The target is a bacterial toxin, possibly a single domain of it.

Target sequence: MKTYSWDTKKNETLKKLRGISFEEIVYYLSAGHLMDVIDNNKYPDQSIFVIEMNKYIYLVPFKETENQITLITIFKSRKATKKYLKSRK

Starting nanobody, numbered sequentially along the chain: QVQLQESGGGLVQAGGSLRLSCAASRSTLTILNANWYRQPPGMQRELVATISVRGKTDYADSVKGRFTISRDRARNTVYLQMNSLKPEDTGVYYCNAKSFDILSGSRDQYWGQGTQVTVSS

The two are predicted to dock like this:
Amino acid sequence: MKTYSWDTKKNETLKKLRGISFEEIVYYLSAGHLMDVIDNNKYPDQSIFVIEMNKYIYLVPFKETENQITLITIFKSRKATKKYLKSRK
Amino acid sequence: QVQLQESGGGLVQAGGSLRLSCAASRSTLTILNANWYRQPPGMQRELVATISVRGKTDYADSVKGRFTISRDRARNTVYLQMNSLKPEDTGVYYCNAKSFDILSGSRDQYWGQGTQVTVSS
């Protein structure tokens, strides 16, 4: 069982600038909004949560160790929104 | 340790319908994609239906128009609706799915143990 963690100052910055927090990300992971988990091509030790919130896709890079899942940042993605939410034919 | 569990199989007359379900055995395990396979008596396991992480579906030719795969993300459950069943559909049906466990951080392709479907003529 692993603990979810993050940089506290980064979290406060995300709340102020983007109105979103790592606590919300953990909630959405548990509430069935996780659409995918993908590799991070730029940083091989990282993966990315693909999360649907309010009909938009947020990408959340994270690192995994034996004891922790560390959330790095949160960003909204127009490209991923088109990929995961708009091509359901 | 079984991570996925199928249900809904049974004995049904030809022309009838069944709905199979595939659920995670733990609440922390999120099903991302899913596949249904079947193994007819004395034969190899064969792919029947797929649903991608994006919701795109695909089917084996032998079941197109009769079977429908779907996913309820809120219930974390995948379904196979099987209509107009034929004796040739008899077999053990297996769920196979890419899943992520939020507590362990594991991402894997898991199999269920299977559910028997028998279609009598």

All structures here are computed, and the effect of each swap is inferred from the modelled interface, not measured.

## Trial 1: position 32

The swap is lysine in place of Leu32, a CDR1 residue that rests against the target's Leu34 and Asp36. Introducing lysine is predicted to lower binding sharply, so the starting design remains the baseline.

The variant has no reliable placement on the target, so its contacts cannot be read. A lysine near Asp36 might seem to offer a salt bridge, but the old side chain also meets the nonpolar Leu34. Bringing a charge into that close contact probably costs more than any pairing returns.

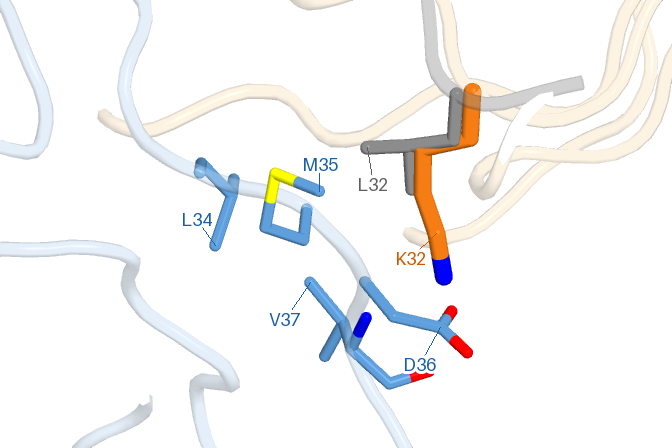
Lysine in place of Leu32, laid onto the earlier design's pose, with the old side chain gray, the new one orange and the target's Leu34, Met35, Asp36 and Val37 blue. Each close-up shows one of several predicted models, with close polar atoms joined by dashes; the discussion ignores those that don't recur across predictions.

## Trial 2: position 54

Tyrosine goes in place of Arg54 in CDR2. The arginine lies against the target's helical residues Lys83 and Tyr84, and its backbone hydrogen-bonds to Arg88. Logged predicted affinity: improved. The Tyr54 design becomes the baseline.

Tyrosine keeps the packing on Lys83 and Tyr84 and adds a hydrogen bond to Lys83, while the backbone bond now goes to Ser87. The binder's Val53 also reaches Tyr84. A broad ring likely suits this surface, and it removes a positive charge from an already positive stretch of the target.

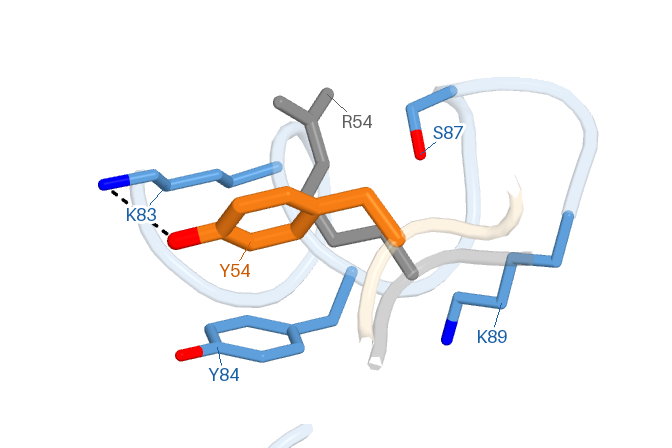
Tyrosine in place of Arg54, with the target's Lys83, Tyr84, Ser87 and Lys89.

## Trial 3: position 53

Phenylalanine is tried in place of Val53, the CDR2 residue touching the target's Asp36 and Tyr84. The phenylalanine variant is predicted to lose much of its affinity, and valine stays.

The model cannot dock this variant with confidence. Phenylalanine is nonpolar like valine but considerably larger, and the space between Asp36 and Tyr84 is probably too tight for its ring.

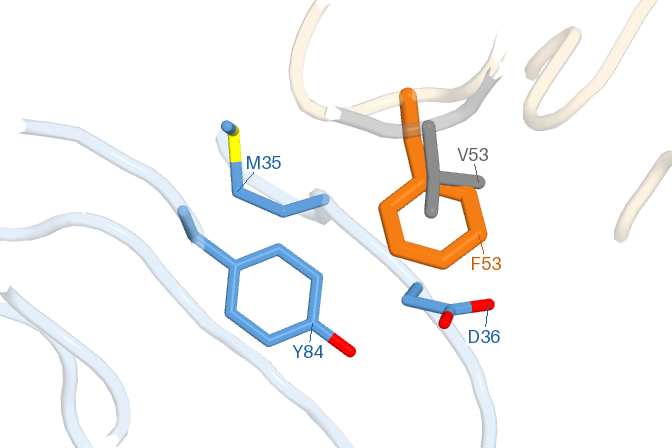
Phenylalanine in place of Val53, beside the target's Met35, Asp36 and Tyr84.

## Trial 4: position 98

The swap is methionine in place of Lys98 in CDR3. The lysine forms a salt bridge with the target's Asp36 and a hydrogen bond to the backbone of Val37. Following this swap, the target is expected to be bound about as well as by the baseline, which keeps its lysine.

Methionine makes no consistent contact with the target. The binder's Leu32 also comes away from Leu34, and its Arg107 loses a hydrogen bond to Ser47. These losses do not explain the level result. One possibility is that the lysine's bonds only just repay the cost of taking its charge out of water.

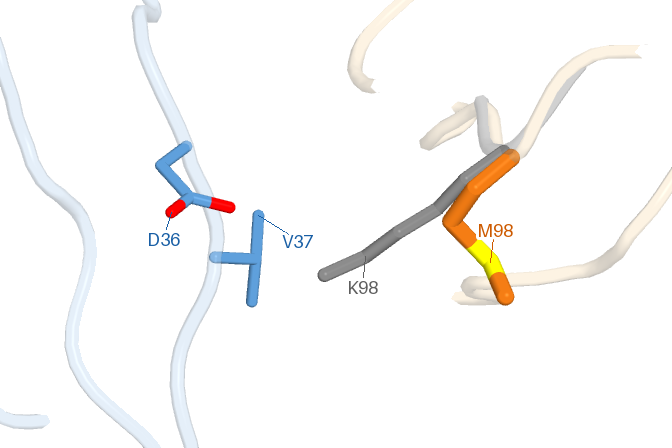
Methionine in place of Lys98, near the target's Asp36 and Val37.

## Trial 5: position 100

Isoleucine goes in place of Phe100, whose ring sits in CDR3 against the target's Leu34, Val37 and Phe49. With isoleucine in place, predicted binding falls steeply, and the swap is dropped.

No trustworthy arrangement of the complex emerges. Both side chains are hydrophobic, so the likely problem is shape. Isoleucine is shorter and branches close to the backbone, and it may not cover this nonpolar patch as a flat ring does.

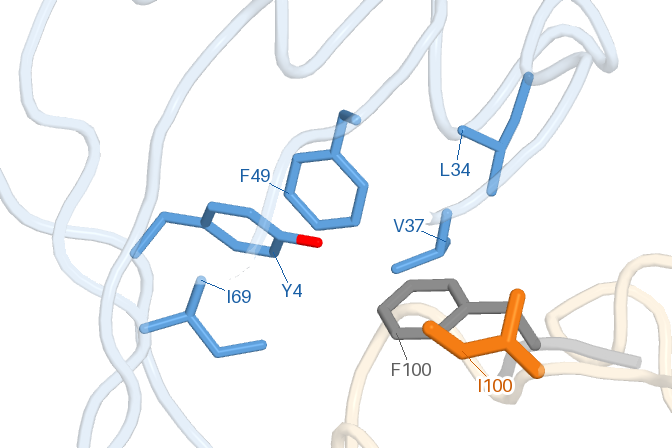
Isoleucine in place of Phe100, with the target's Tyr4, Leu34, Val37, Phe49 and Ile69.

## Trial 6: position 105

Arginine is tried in place of Gly105, a CDR3 residue that only grazes the target's Glu64 and Ile69. The predicted consequence is greatly weakened binding, and the baseline is unchanged.

The variant's position on the target is too uncertain to show any pairing with Glu64. Glycine fits where there is little room and allows backbone angles that other residues resist. The loop may depend on either property, despite the light contact.

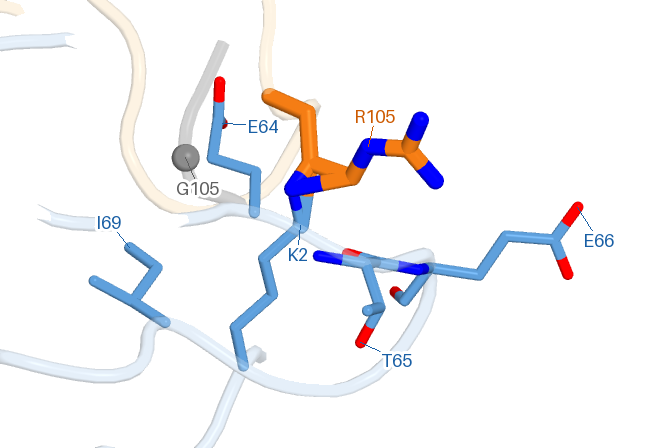
Arginine in place of Gly105, near the target's Lys2, Glu64, Glu66 and Ile69.

## Trial 7: position 107

The swap is glutamate in place of Arg107 in CDR3. The arginine lies along the target's Val37, hydrogen-bonds to that residue's backbone and to Ser47, and forms a salt bridge with Asp39. Introducing glutamate is expected to lower binding, so arginine is retained.

Glutamate merely brushes Val37, and the binder's Lys98 loses its own bond to the Val37 backbone. The chemistry offers a likely reason: a carboxylate cannot donate hydrogen bonds as arginine does, and it brings a like charge toward Asp39.

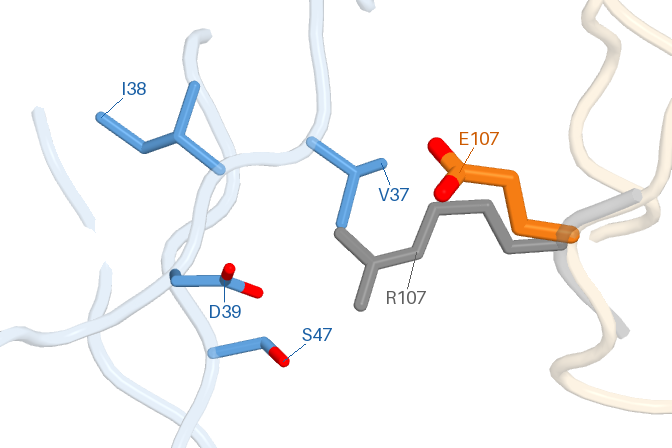
Glutamate in place of Arg107, with the target's Val37, Ile38, Asp39 and Ser47.

## Trial 8: position 54

Asparagine goes in place of Tyr54, which packs against the target's Lys83 and Tyr84 and hydrogen-bonds to Lys83 and, through its backbone, to Ser87. Logged predicted affinity: much worse. Tyrosine stays.

Asparagine still touches Tyr84 and bonds to the Lys83 backbone, but the packing on Lys83 and the Ser87 bond are gone. In CDR3, Ile102 loses its backbone bond to the target's Tyr4 and its contact with Ser30, while Ser104 gains a backbone bond to Lys2. Asparagine is probably too small to cover the helix, and a hydrogen bond alone does not seem to compensate.

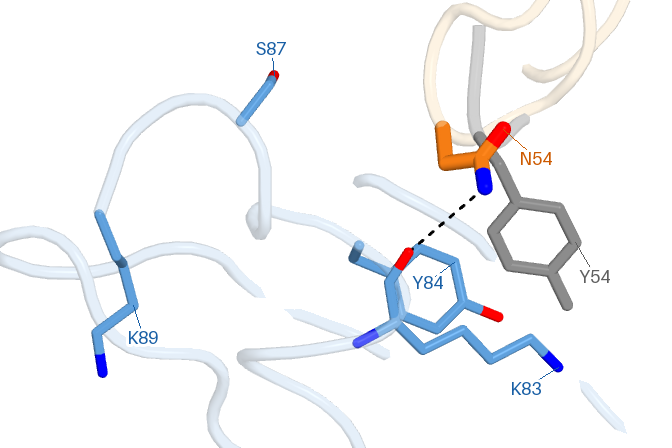
Asparagine in place of Tyr54, beside the target's Lys83, Tyr84, Ser87 and Lys89.

## Trial 9: position 105

Aspartate is tried in place of Gly105, which lightly contacts the target's Glu64 and Ile69. The aspartate variant suffers a large predicted loss of affinity and is not carried forward.

As with arginine, the model settles on no dependable pose. Repulsion from Glu64 may contribute, but both signs of charge fare badly here. That points toward crowding or a disturbed loop shape as the shared cause.

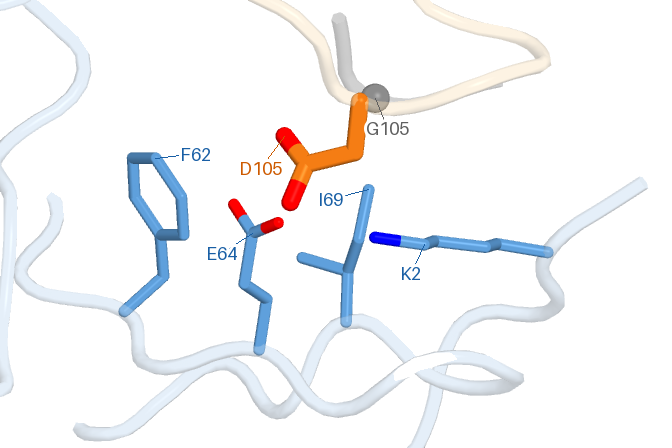
Aspartate in place of Gly105, with the target's Lys2, Phe62, Glu64 and Ile69.

## Trial 10: position 103

The swap is proline in place of Leu103 in CDR3. The leucine touches the target's Met1 and shares a backbone-to-backbone hydrogen bond with Lys2. Following this swap, the target is predicted to be bound less well than by the baseline, and leucine stays.

Proline keeps both contacts, and the losses appear elsewhere. The binder's Lys98 gives up its salt bridge with Asp36 and its bond to the Val37 backbone, and Leu32 leaves Leu34. Similar losses are tolerated in trial 4, so they do not fully explain the drop. Proline's rigid ring may strain CDR3.

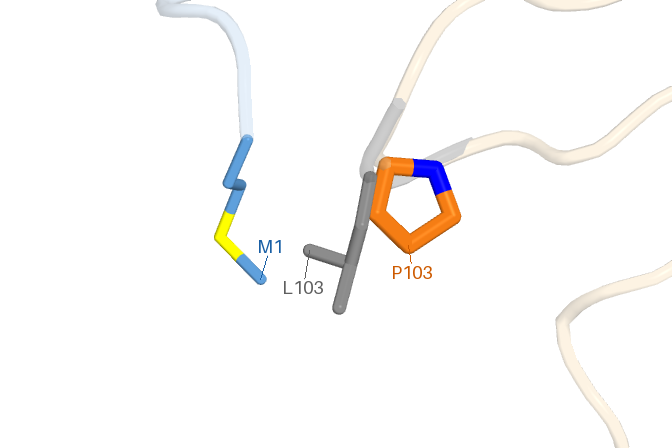
Proline in place of Leu103, next to the target's Met1.

## Trial 11: position 100

Histidine goes in place of Phe100, the ring on the target's Leu34, Val37 and Phe49. With histidine in place, modelled binding falls a long way, and the baseline keeps phenylalanine.

Histidine touches the same target residues. Elsewhere, the binder's Lys98 loses its links to Asp36 and Val37, Leu32 parts from Leu34, and Ser104 gains a backbone bond to Lys2. The smaller, polar ring is probably a poor match for a greasy patch. Taken with isoleucine, this suggests that the site needs both a broad ring and a nonpolar surface.

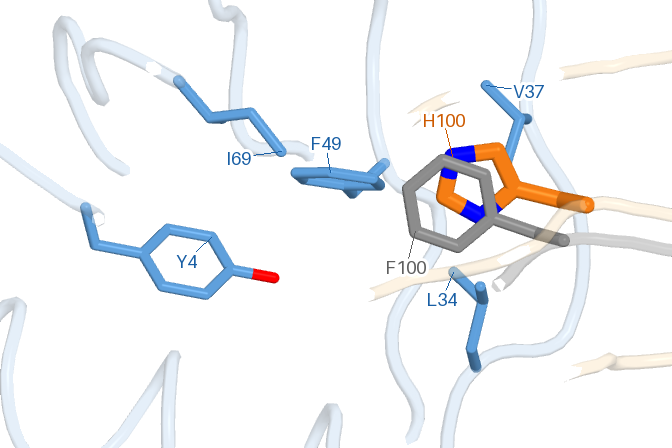
Histidine in place of Phe100, among the target's Tyr4, Leu34, Val37, Phe49 and Ile69.

## Trial 12: position 53

Proline is tried in place of Val53, which meets the target's Asp36 and Tyr84. The predicted consequence is strengthened binding. The design with Pro53 and Tyr54 becomes the baseline.

Proline touches only Asp36. The binder's Leu32 trades Leu34 for Val37, Tyr54 loses its hydrogen bond to Lys83, and Lys98 loses its salt bridge with Asp36. These contacts do not account for the gain. Proline may hold CDR2 in a favorable shape while staying compact enough for a space that seems to exclude phenylalanine.

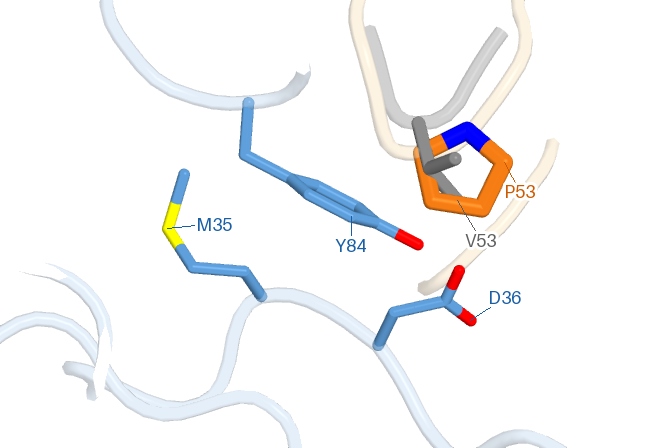
Proline in place of Val53, with the target's Met35, Asp36 and Tyr84.

## Trial 13: position 54

The swap is tryptophan in place of Tyr54, which in the current baseline rests on the target's Lys83 and Tyr84. Introducing tryptophan is predicted to leave binding about the same, and tyrosine is kept.

Tryptophan packs against the same residues. Since arginine and asparagine both do worse than tyrosine, the helix appears to favor a large aromatic face, with no particular need for tyrosine's hydroxyl.

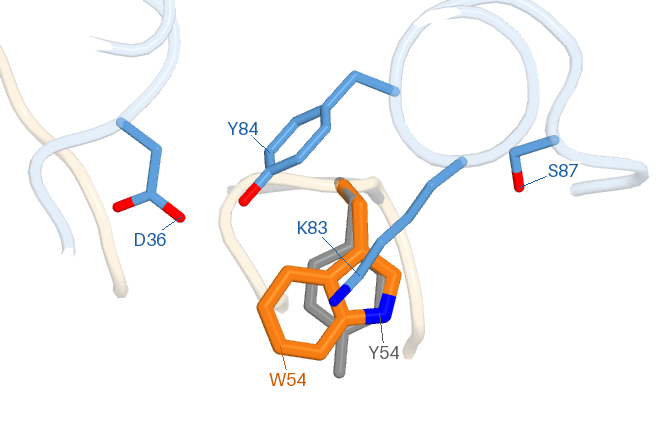
Tryptophan in place of Tyr54, near the target's Asp36, Lys83, Tyr84 and Ser87.

## Trial 14: position 105

Proline goes in place of Gly105, now in faint contact with the target's Tyr4, Glu64 and Ile69. Logged predicted affinity: worsened. Glycine stays.

Proline packs against Lys2 and Ile69, while the binder's Ile102 loses its packing on Tyr4. The drop is milder than with arginine or aspartate, though measured against a different baseline. Even a compact, uncharged side chain is disfavored, which supports the idea that the loop needs glycine's small size or backbone freedom.

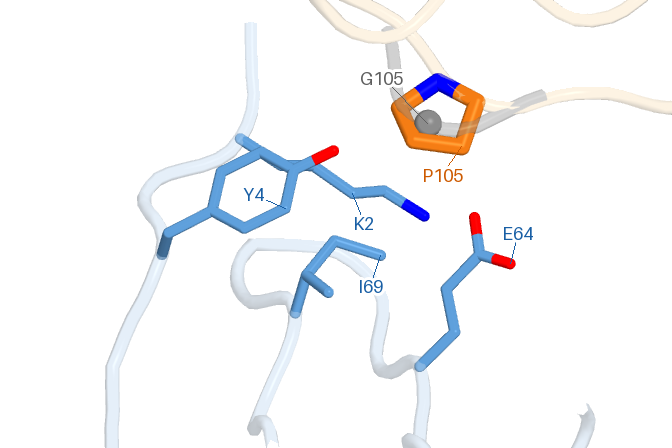
Proline in place of Gly105, with the target's Lys2, Tyr4, Glu64 and Ile69.

## Trial 15: position 107

Histidine is tried in place of Arg107, which packs on the target's Val37, hydrogen-bonds to its backbone and to Ser47, and pairs with Asp39. The histidine variant loses affinity in the prediction, and the baseline stands.

Histidine keeps only the packing on Val37. The binder's Lys98 bonds to Asp36 and the Val37 backbone again, and Leu32 returns to Leu34, but this is not enough. Like glutamate, the mostly neutral histidine probably falls short because it lacks arginine's reach and positive, hydrogen-donating tip.

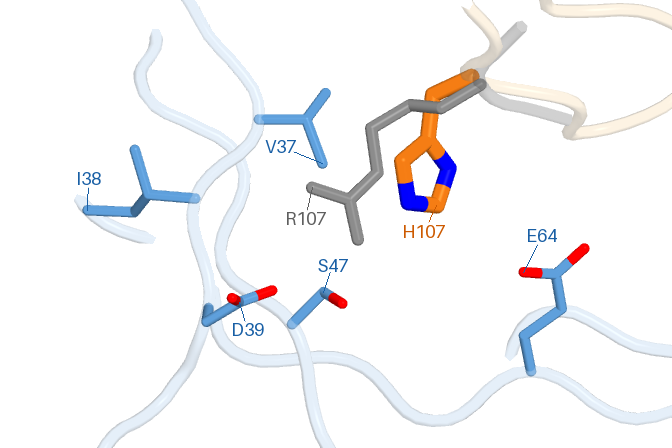
Histidine in place of Arg107, beside the target's Val37, Ile38, Asp39, Ser47 and Glu64.

## Trial 16: position 30

The swap is isoleucine in place of Thr30, a CDR1 residue touching the target's Leu34. Following this swap, the target is expected to be bound better than by the baseline, and Ile30 is carried forward.

Isoleucine keeps the Leu34 contact and extends to the target's Ser30 and Ala31. The binder's Lys98 regains its salt bridge with Asp36, while Phe100 comes off Leu34 and Ile102 stops packing on Tyr4. Isoleucine branches like threonine but is larger and has no hydroxyl, so it likely covers this target loop more fully.

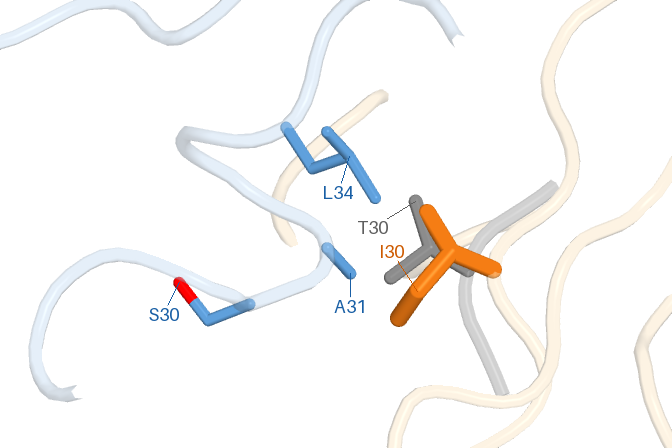
Isoleucine in place of Thr30, against the target's Ser30, Ala31 and Leu34.

## The resulting design

The best design carries Ile30, Pro53 and Tyr54. Its interface is modelled with confidence, and it is predicted to bind far better than the starting nanobody.

Final sequence: QVQLQESGGGLVQAGGSLRLSCAASRSTLIILNANWYRQPPGMQRELVATISPYGKTDYADSVKGRFTISRDRARNTVYLQMNSLKPEDTGVYYCNAKSFDILSGSRDQYWGQGTQVTVSS

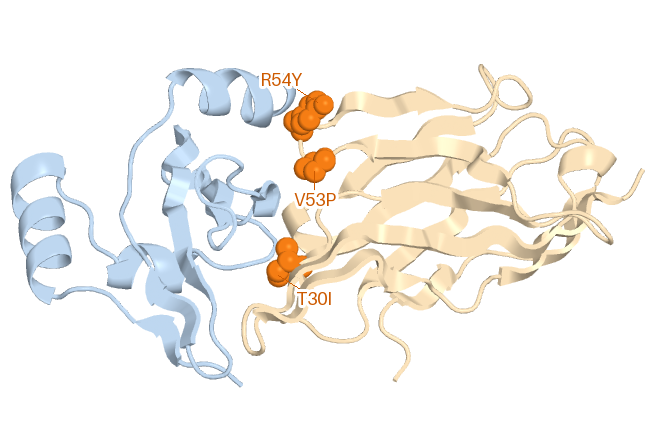
The whole final complex, with the target pale blue, the binder pale orange and the side chains that differ from the start as orange spheres.

## What this target wants

The predictions favor nonpolar cover around the target's Leu34, Val37 and Phe49. On the binder, that means isoleucine at 30 against the target's loop, leucine rather than lysine at 32, and phenylalanine at 100, where neither isoleucine nor histidine substitutes. Against the helix bearing Lys83 and Tyr84, they favor tyrosine or tryptophan at binder position 54, beside a compact residue at 53, with proline the best of those tried. A bulky ring at 53 and a small polar residue at 54 are to be avoided.

In CDR3, the predictions favor arginine at 107, although the final model shows only its Val37 packing and Ser47 hydrogen bond, without the Asp39 salt bridge. The binder's Lys98 pairs with Asp36 but appears replaceable by methionine. Ile102 and Leu103 make backbone bonds to the target's Tyr4 and Lys2, and proline at 103 is disfavored. Position 105 is best left as glycine: it makes little contact, yet every replacement tried lowers predicted binding, the charged ones most of all.